Side-chain swaps in a minibinder against a Pseudoalteromonas blue-light sensor

The target was a Pseudoalteromonas protein of the family known as sensors of blue light using FAD, and the sequence used may represent one domain of it. The site lay mainly on helices near its C-terminus, where hydrophobic side chains mingled with polar and charged ones.

Target sequence: MITGLVYLSEATTFFDELDLNCLLINAANTNQKHSITGFLYFKNSQFVQYIEGPANTLDELFLKIKSDKRHRVKMVIDQIELDSRLFPEWSMAYFASPDDSESFGGQIFLNMTRFISDYDMTQGAKKNALINLLGTVKQLNHA

Starting binder, 76 residues: EEIDLKDEAEANRFFKIASRVFAGAKKGKAELEYFELPGVTTNIIIDAEDPDHEYVLELPTKPGKKSKVTREPRKR

The predicted pose of the binder on its target:
């Protein structure tokens, strides 16, 4: 069964461009090895990540992500049930943010995920909101 | 008028509109404005199917302040 997971976190250390590139390369290798697809966006010391894959594999991966001391997870929405992957061709694709003018979808996803995290919504409403936002990210990158 | 996103029907409707506007904005088919003010980031979403209203999203940058969304008549 394929599930999805979104988390928002705050970096606890400074990430320069080299640090971020290394992080992205390591994440891509790990994701490919475990049949995980998704994307990562980083801006203003905040990470937002969407990952999808086999449910047990996602749970194990997220435990490692949550224990990484280079960030502190602020919000997680997990066990998003999916009929099929939303980003099946992105096993290694990321929203890199070297140029903010070209990362429009990532900025929207981060800002709206912060909004969802701050607002007192039911878990069902949060899942629905995130599914809609993920559809938008998909459309922005296929257009 | 503040939208009550604890109401799942209202939340679903709002995020469908927002997603449509965000997807259309890059293609020039919808209007989306961003403002950064001290202590808050404001987003204005204009739905072409409801041109007499706009949605104003506020994302506070200060601790203890809460995000909100309101539906307001458009000012011309």
């Amino acid at each position: 069964m394929i599930t999805g997971l979104v988390y928002l976190s705050e970096a606890t250390t400074f990430f320069d461009e080299l640090d971020l590139n290394c992080l992205l390369i390591n994440a891509a290798n790990t994701n490919q090895k475990h049949s995980i697809t998704g994307f990562l966006y980083f801006k203003n010391s905040q990470f937002v990540q969407y990952i999808e894959g086999p449910a047990n594999t996602l749970d194990e991966l997220f435990l490692k992500i949550k224990s990484d001391k280079r960030h502190r997870v602020k919000m997680v929405i997990d066990q998003i049930e999916l009929d099929s992957r939303l980003f099946p061709e992105w096993s290694m694709a990321y929203f890199a943010s070297p140029d903010d003018s070209e990362s429009f979808g990532g900025q929207i996803f981060l800002n709206m995920t912060r909004f969802i995290s701050d607002y007192d919504m039911t878990q069902g409403a949060k899942k629905n909101a995130l599914i809609n936002l993920l559809g938008t990210v998909k459309q922005l990158n296929h257009a | 008028e503040e939208i009550d996103l604890k109401d799942e029907a209202e939340a679903n409707r709002f995020f469908k509109i927002a997603s449509r506007v965000f997807a259309g904005a890059k293609k020039g088919k919808a209007e989306l404005e961003y403002f950064e003010l001290p202590g808050v980031t404001t987003n204005i979403i204009i739905d072409a199917e409801d041109p007499d209203h706009e949605y104003v999203l506020e994302l506070p940058t200060k601790p203890g302040k809460k995000s909100k969304v309101t539906r307001e008549p458009r000012k011309r």

All structures and binding outcomes here were predicted by computer, and none was measured in an assay. The starting binder could not be placed reliably on the target. Each mutant was made from the baseline, meaning the best design up to that point, and compared with it. Swap positions always refer to the binder.

The first mutant changed L to I at position 59, in the third strand, and gave a predicted gain. The binder now took a defined position, with I59 lying against target N111, R114 and F115. Isoleucine branches nearer the backbone than leucine, which may have suited both the strand and this patch. The mutant became the baseline.

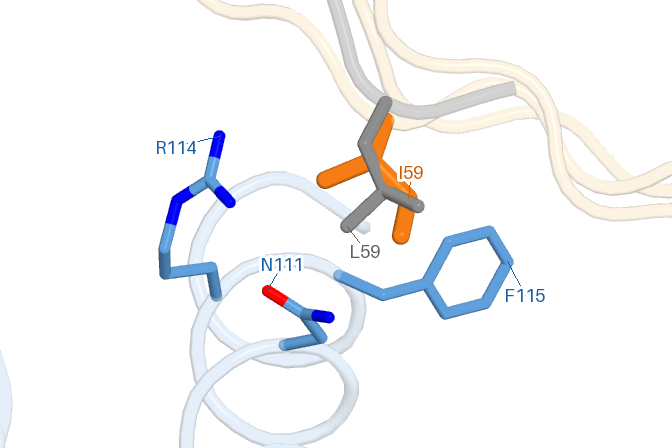
L to I at position 59 beside target N111, R114 and F115, with the old side chain gray, the new one orange and target residues blue. Each close-up shows one of several predicted models, with close polar atoms joined by dashes; the text counts only contacts that most of the models share.

Swapping K to F at position 6, F to Q at 15 and P to Y at 60 produced a large predicted loss. The model could no longer place the binder. In the baseline, K6 had rested on target D120, and the P60 backbone had hydrogen-bonded to target R114. F15, in the helix, had covered target M112, F115, I116, M121, A129 and L133. Polar glutamine would suit that hydrophobic surface poorly, although the swaps were not separated.

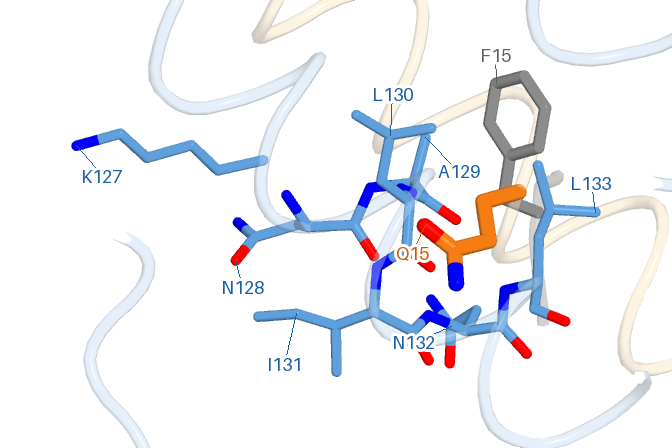
F to Q at position 15, laid onto the earlier design's pose, near target residues K127 to L133.

The combination of A to L at position 23, T to E at 61 and P to D at 63 was computed to be strongly favorable. A23 had only grazed target T136, Q139 and L140, whereas the longer leucine settled against Q139 and L140. Loop residues E61 and D63 merely brushed target R114 and K74, respectively. Elsewhere, binder S19 gained a hydrogen bond to target T136 and K6 reached target M121, while F15 left target F115 and M121 and E8 lost its bond to target T122. The leucine was a plausible but unproven contributor, and all three swaps entered the baseline.

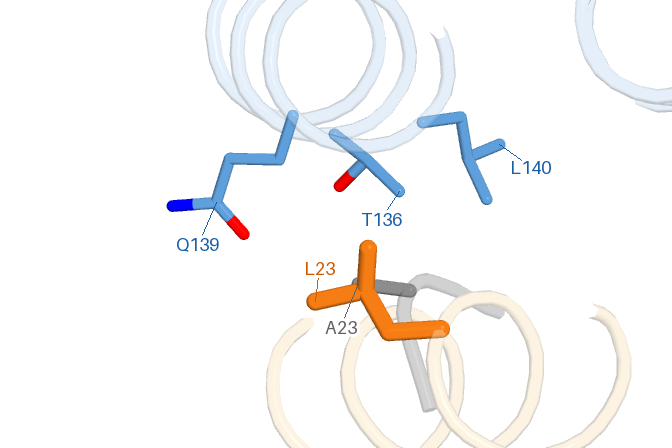
A to L at position 23 beside target T136, Q139 and L140.

A large predicted loss followed from L to H at position 5, F to Y at 22 and L to M at 32. No dependable complex emerged. Each original residue had made hydrophobic contact: L5 with target F115, Y119 and M121, F22 with I108, M112 and T136, and L32 with F104. Histidine and tyrosine may have brought unwelcome polar groups to these patches, but their separate effects were unknown.

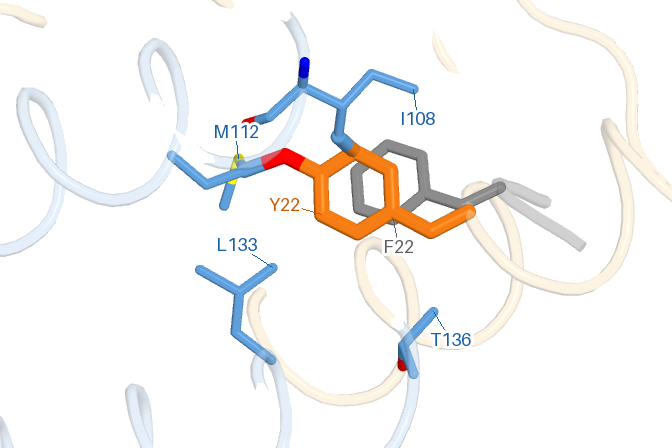
F to Y at position 22 among target I108, M112, L133 and T136.

On its own, Y to N at position 34 was computed to be unfavorable. The tyrosine, in the first strand, had leaned on target Q107, while asparagine made no lasting contact. Binder K6 also slipped off target M121. The small polar side chain probably covered too little surface.

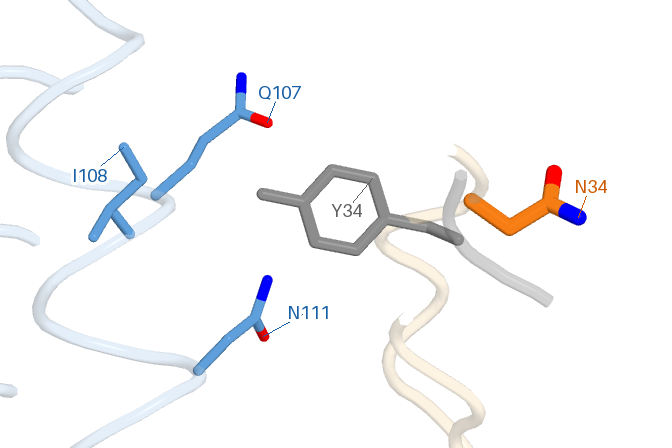
Y to N at position 34 near target Q107, I108 and N111.

Changing N to D at position 12 left predicted binding essentially unchanged. Neither residue touched the target consistently from this point on the helix, so the new charge apparently had nothing to attract or repel. The baseline kept N12.

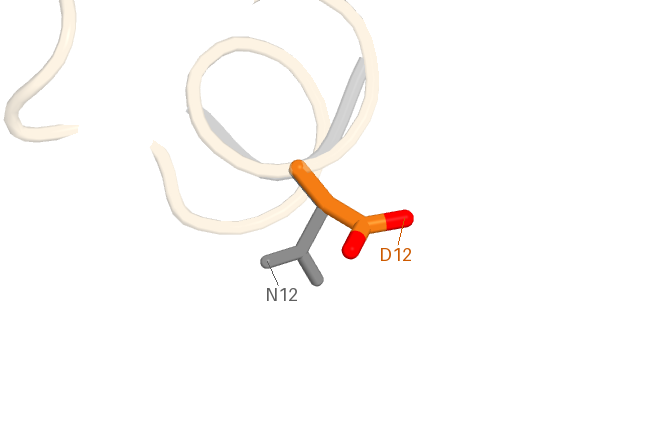
N to D at position 12, with no target residue close enough to be drawn.

With S to R at position 67, the predicted loss was large. The loop serine had nestled against target F115, D118 and Y119, hydrogen-bonding to the F115 backbone while its own backbone paired with that of D118. The arginine mutant had no reliable placement, suggesting that such a close approach left little room for a long side chain, even with an aspartate nearby.

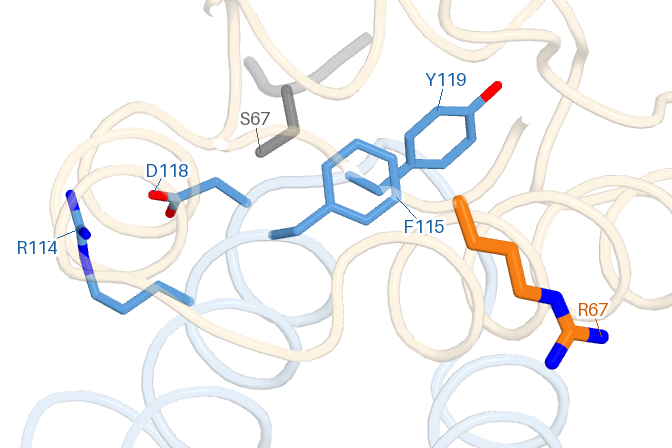
S to R at position 67, laid onto the earlier design's pose, beside target R114, F115, D118 and Y119.

P to V at position 60 was computed to be highly unfavorable. The proline, in the third strand, had lain against target D118, and with valine the complex became uncertain. Because proline restricts the backbone, it may have mattered chiefly by holding the neighboring I59 and the following loop in shape.

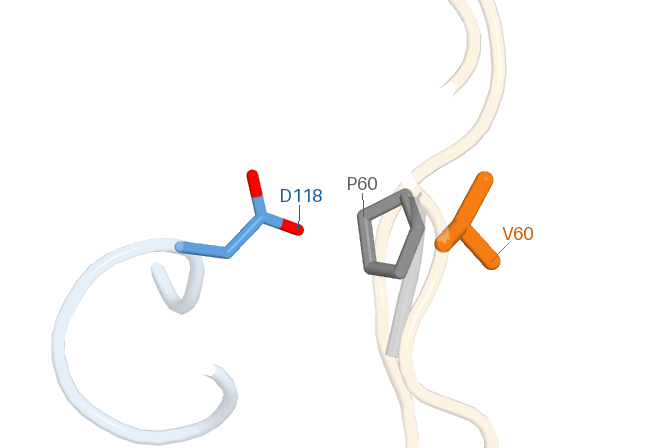
P to V at position 60 beside target D118.

The mutant carrying K to W at position 6 showed a large predicted loss. Tryptophan kept the lysine's contacts with target D120 and M121 and added T122, although binder P60 came away from target D118. Touching more surface evidently did not suffice. Removing a positive charge beside D120 was one possible cost.

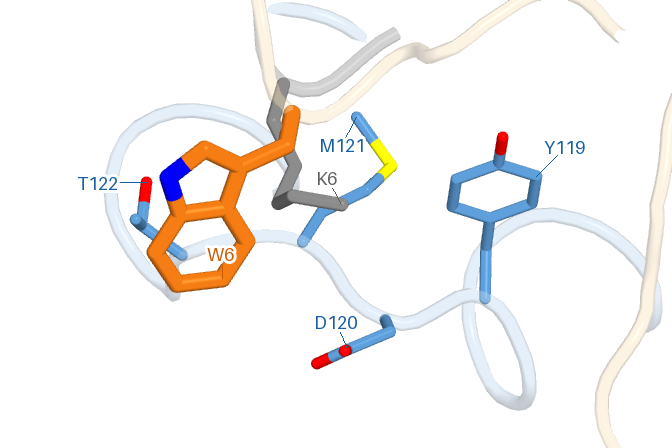
K to W at position 6 beside target Y119, D120, M121 and T122.

Replacing S with L at position 19 was strongly unfavorable in the calculation. The helix serine had sat against target T136 and hydrogen-bonded to it, whereas the leucine mutant could not be positioned with confidence. Leucine has no hydroxyl to make that bond, and its bulk may also have held the helices apart.

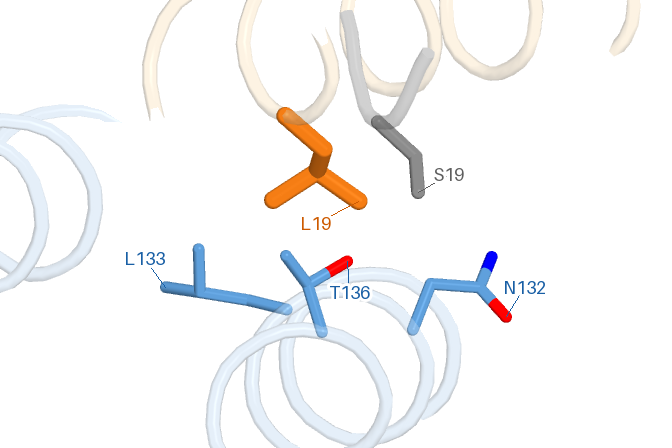
S to L at position 19 near target N132, L133 and T136.

Together, L to F at position 5, Y to Q at 34 and E to A at 61 brought a large predicted loss. The binding arrangement was no longer well defined. L5 had fitted against target F115, Y119 and M121, with a backbone hydrogen bond to Y119, and a rigid ring may have disturbed that fit. The mutant also gave up the tyrosine on target Q107 and the glutamate grazing R114, so the cause remained open.

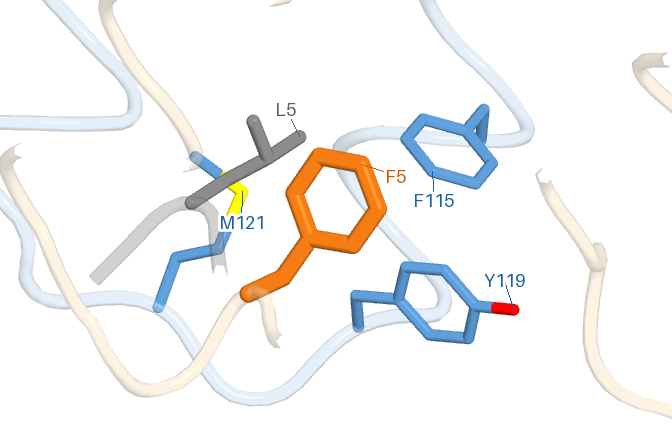
L to F at position 5 beside target F115, Y119 and M121.

The swaps D to R at position 4, S to D at 19 and K to R at 68 were computed to be very unfavorable. Again no trustworthy complex formed. D4 had only skimmed target Y119, and K68 target F115 and Y119, whereas S19 had bonded to T136. A charge at that close contact could have been costly, though this was not tested alone.

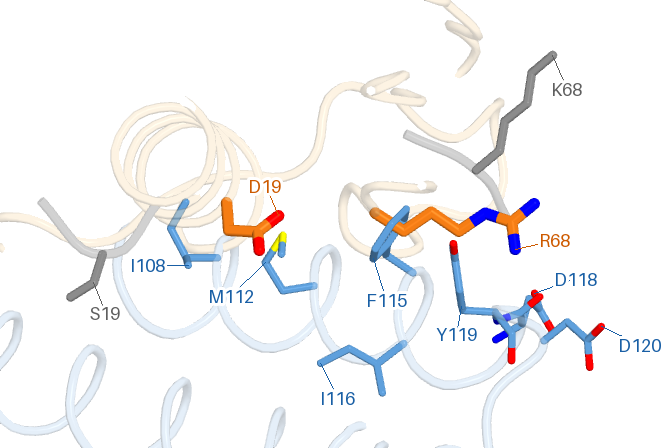
S to D at position 19 and K to R at 68, laid onto the earlier design's pose, with target I108, M112, F115, I116 and D118 to D120.

For K to S at position 65, the calculation returned a large loss. The binder lost its defined placement, although this loop lysine had made only glancing contact with target D118. The contacts did not explain so large an effect, though longer-range attraction to the aspartate may have contributed.

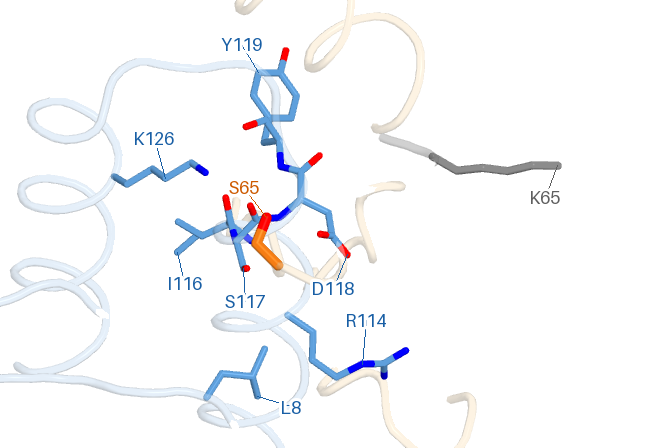
K to S at position 65, laid onto the earlier design's pose, near target residues including R114, D118 and Y119.

Shortening I to V at position 59 caused a large predicted loss. Isoleucine had pressed on target N111, R114 and F115, but valine, like the original leucine, gave no reliable complex. Valine shares the branching of isoleucine and leucine shares its size, so neither property alone seemed sufficient.

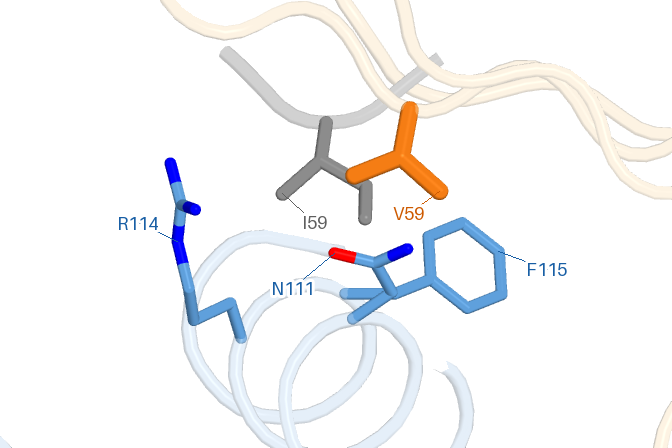
I to V at position 59 beside target N111, R114 and F115.

Combining Y to I at position 34, N to I at 43 and D to E at 63 gave a predicted gain. I34 traded the tyrosine's firmer contact with target Q107 for light touches on Q107, I108 and N111. In the second strand, I43 just reached target N111 and M112, where asparagine had made no lasting contact. The longer acid at 63 formed a salt bridge with target R72. Binder E36 and T41 gained hydrogen bonds to target N44 and R114, respectively, while P60 left target D118. No swap could be credited individually, and all three were carried into the baseline.

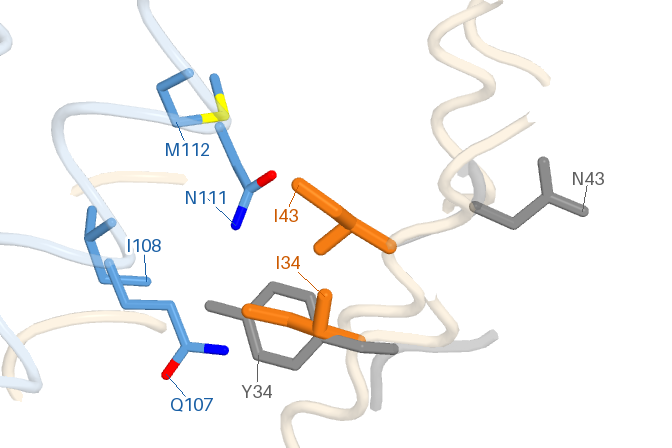
Y to I at position 34 and N to I at 43 near target Q107, I108, N111 and M112.

A mutant with F to V at position 22, T to I at 41 and I to S at 43 was computed to be much less favorable. V22 kept target I108 and T136 and met F104 and L140, but lost M112. I41 could not make the threonine's hydrogen bond to target R114, and S43 fell out of contact. Binder K6 left target M121 and formed a salt bridge with D120, and F15 reached target M112, but the bonds from E63 to target R72 and from S67 to the target F115 backbone disappeared. The changes appeared to have spread across the interface.

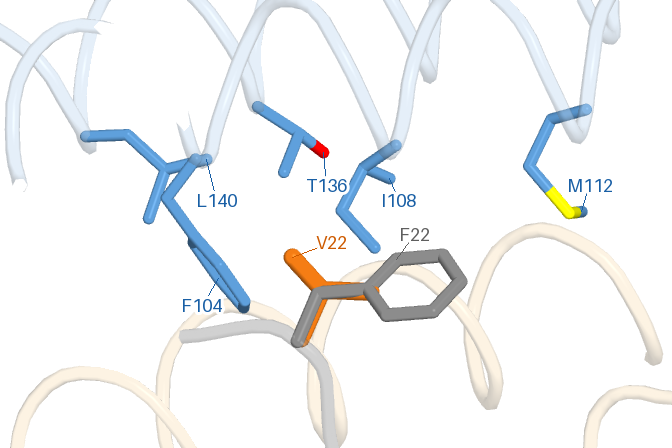
F to V at position 22 among target F104, I108, M112, T136 and L140.

Introducing I to Q at position 59, K to H at 66 and V to I at 69 led to a predicted loss. Q59 stayed on target R114 and F115 and hydrogen-bonded to R114 and D118, but left N111, against which binder I43 now rested. H66, replacing a loosely engaged lysine, bonded to the target D118 backbone and lay on D120, while I69 kept the valine's contact with target F115. The added hydrogen bonds may not have repaid the cost of taking polar groups out of water.

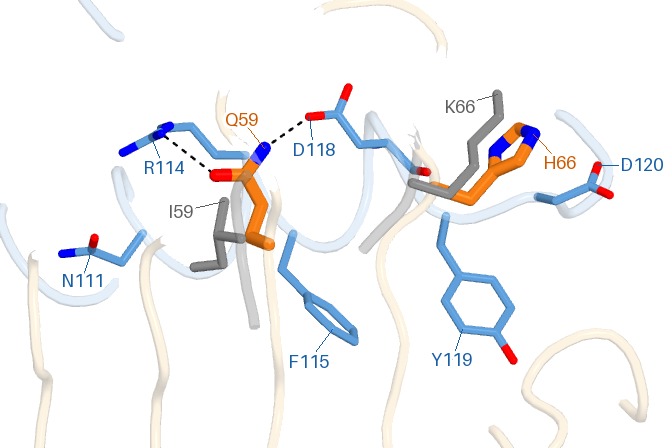
I to Q at position 59 and K to H at 66 near target N111, R114, F115, D118, Y119 and D120.

K to L at position 26, E to Q at 58 and E to P at 63 jointly produced a large predicted loss. L26 added target G105 and I108 to the lysine's contacts with F104 and L140, but could not replace its hydrogen bond to the L140 backbone. Q58, like the glutamate, only grazed target F115. P63 abolished the salt bridge to target R72, and binder S67 lost its backbone pairing with target D118. New hydrophobic contacts by binder F22, L32 and I34 apparently did not compensate.

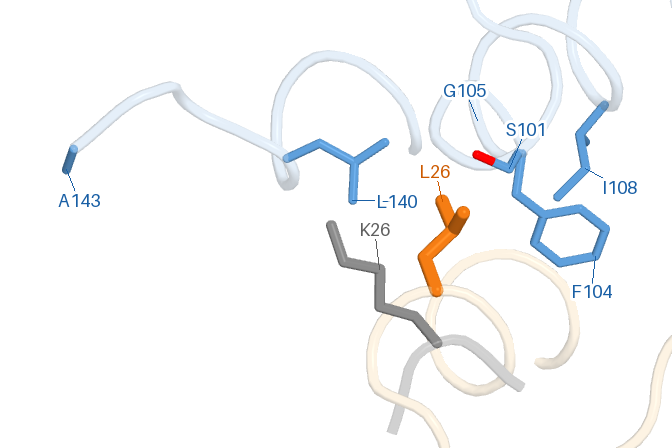
K to L at position 26 among target S101, F104, G105, I108, L140 and A143.

The set of F to L at position 22, I to A at 43 and E to D at 58 was computed to be strongly unfavorable. L22 retained target I108 and T136 but lost M112, and A43 no longer reached N111 or M112. D58 remained marginal beside target F115, while the binder P60 backbone regained a hydrogen bond to target R114. Poorer coverage of M112 was a possible cause, shared with the mutant carrying V22 and S43.

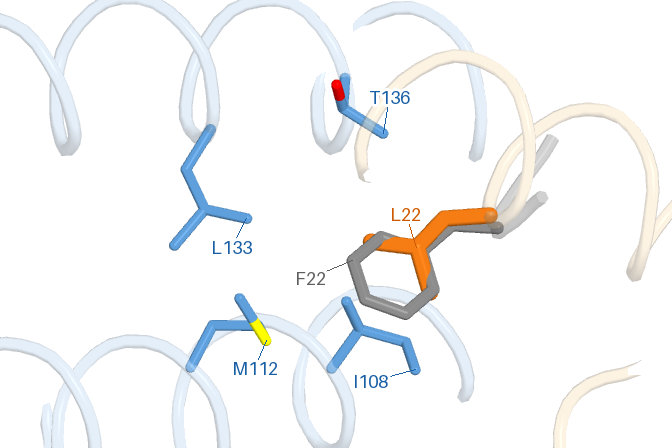
F to L at position 22 among target I108, M112, L133 and T136.

The best design overall was therefore the baseline carrying L23, I34, I43, I59, E61 and E63. It showed a large predicted gain over the start, and its interface was modelled with confidence.

Final binder: EEIDLKDEAEANRFFKIASRVFLGAKKGKAELEIFELPGVTTIIIIDAEDPDHEYVLEIPEKEGKKSKVTREPRKR

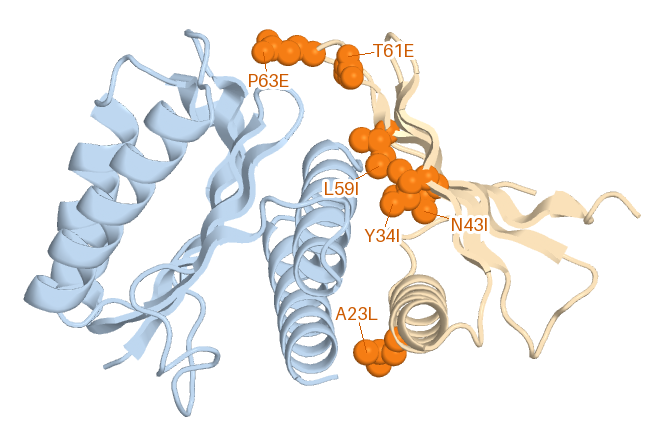
The whole final complex, with the target pale blue, the binder pale orange and side chains that differ from the start as orange spheres.

Taken together, the predictions favored a binder that covered the target's hydrophobic helical face with closely fitting side chains. Binder L5, L57, I59 and V69 gathered around target F115, with isoleucine the preferred residue at 59. Aromatic F15 lay on target I116 and A129, and F22 on I108, M112 and T136, while L23 covered target L140 and L32 met F104. Support for most of these came from contacts and combined swaps, as it did for the isoleucines at 34 and 43.

Around this patch, the predictions favored small serines at 19 and 67, bonding to target T136 and the F115 backbone, along with proline at 60 and lysines at 6 and 65 near target D120 and D118. The best design also paired binder K26 with the target L140 backbone, T41 with R114, E36 with K43 and N44, and E63 with R72. The changes to avoid, by these calculations, were bulk at the serines, tryptophan at 6, valine at 59 or 60, serine at 65 and asparagine at 34, and probably smaller side chains over target M112. Extra contacts alone were a poor guide, since several mutants gained them and still showed a predicted loss.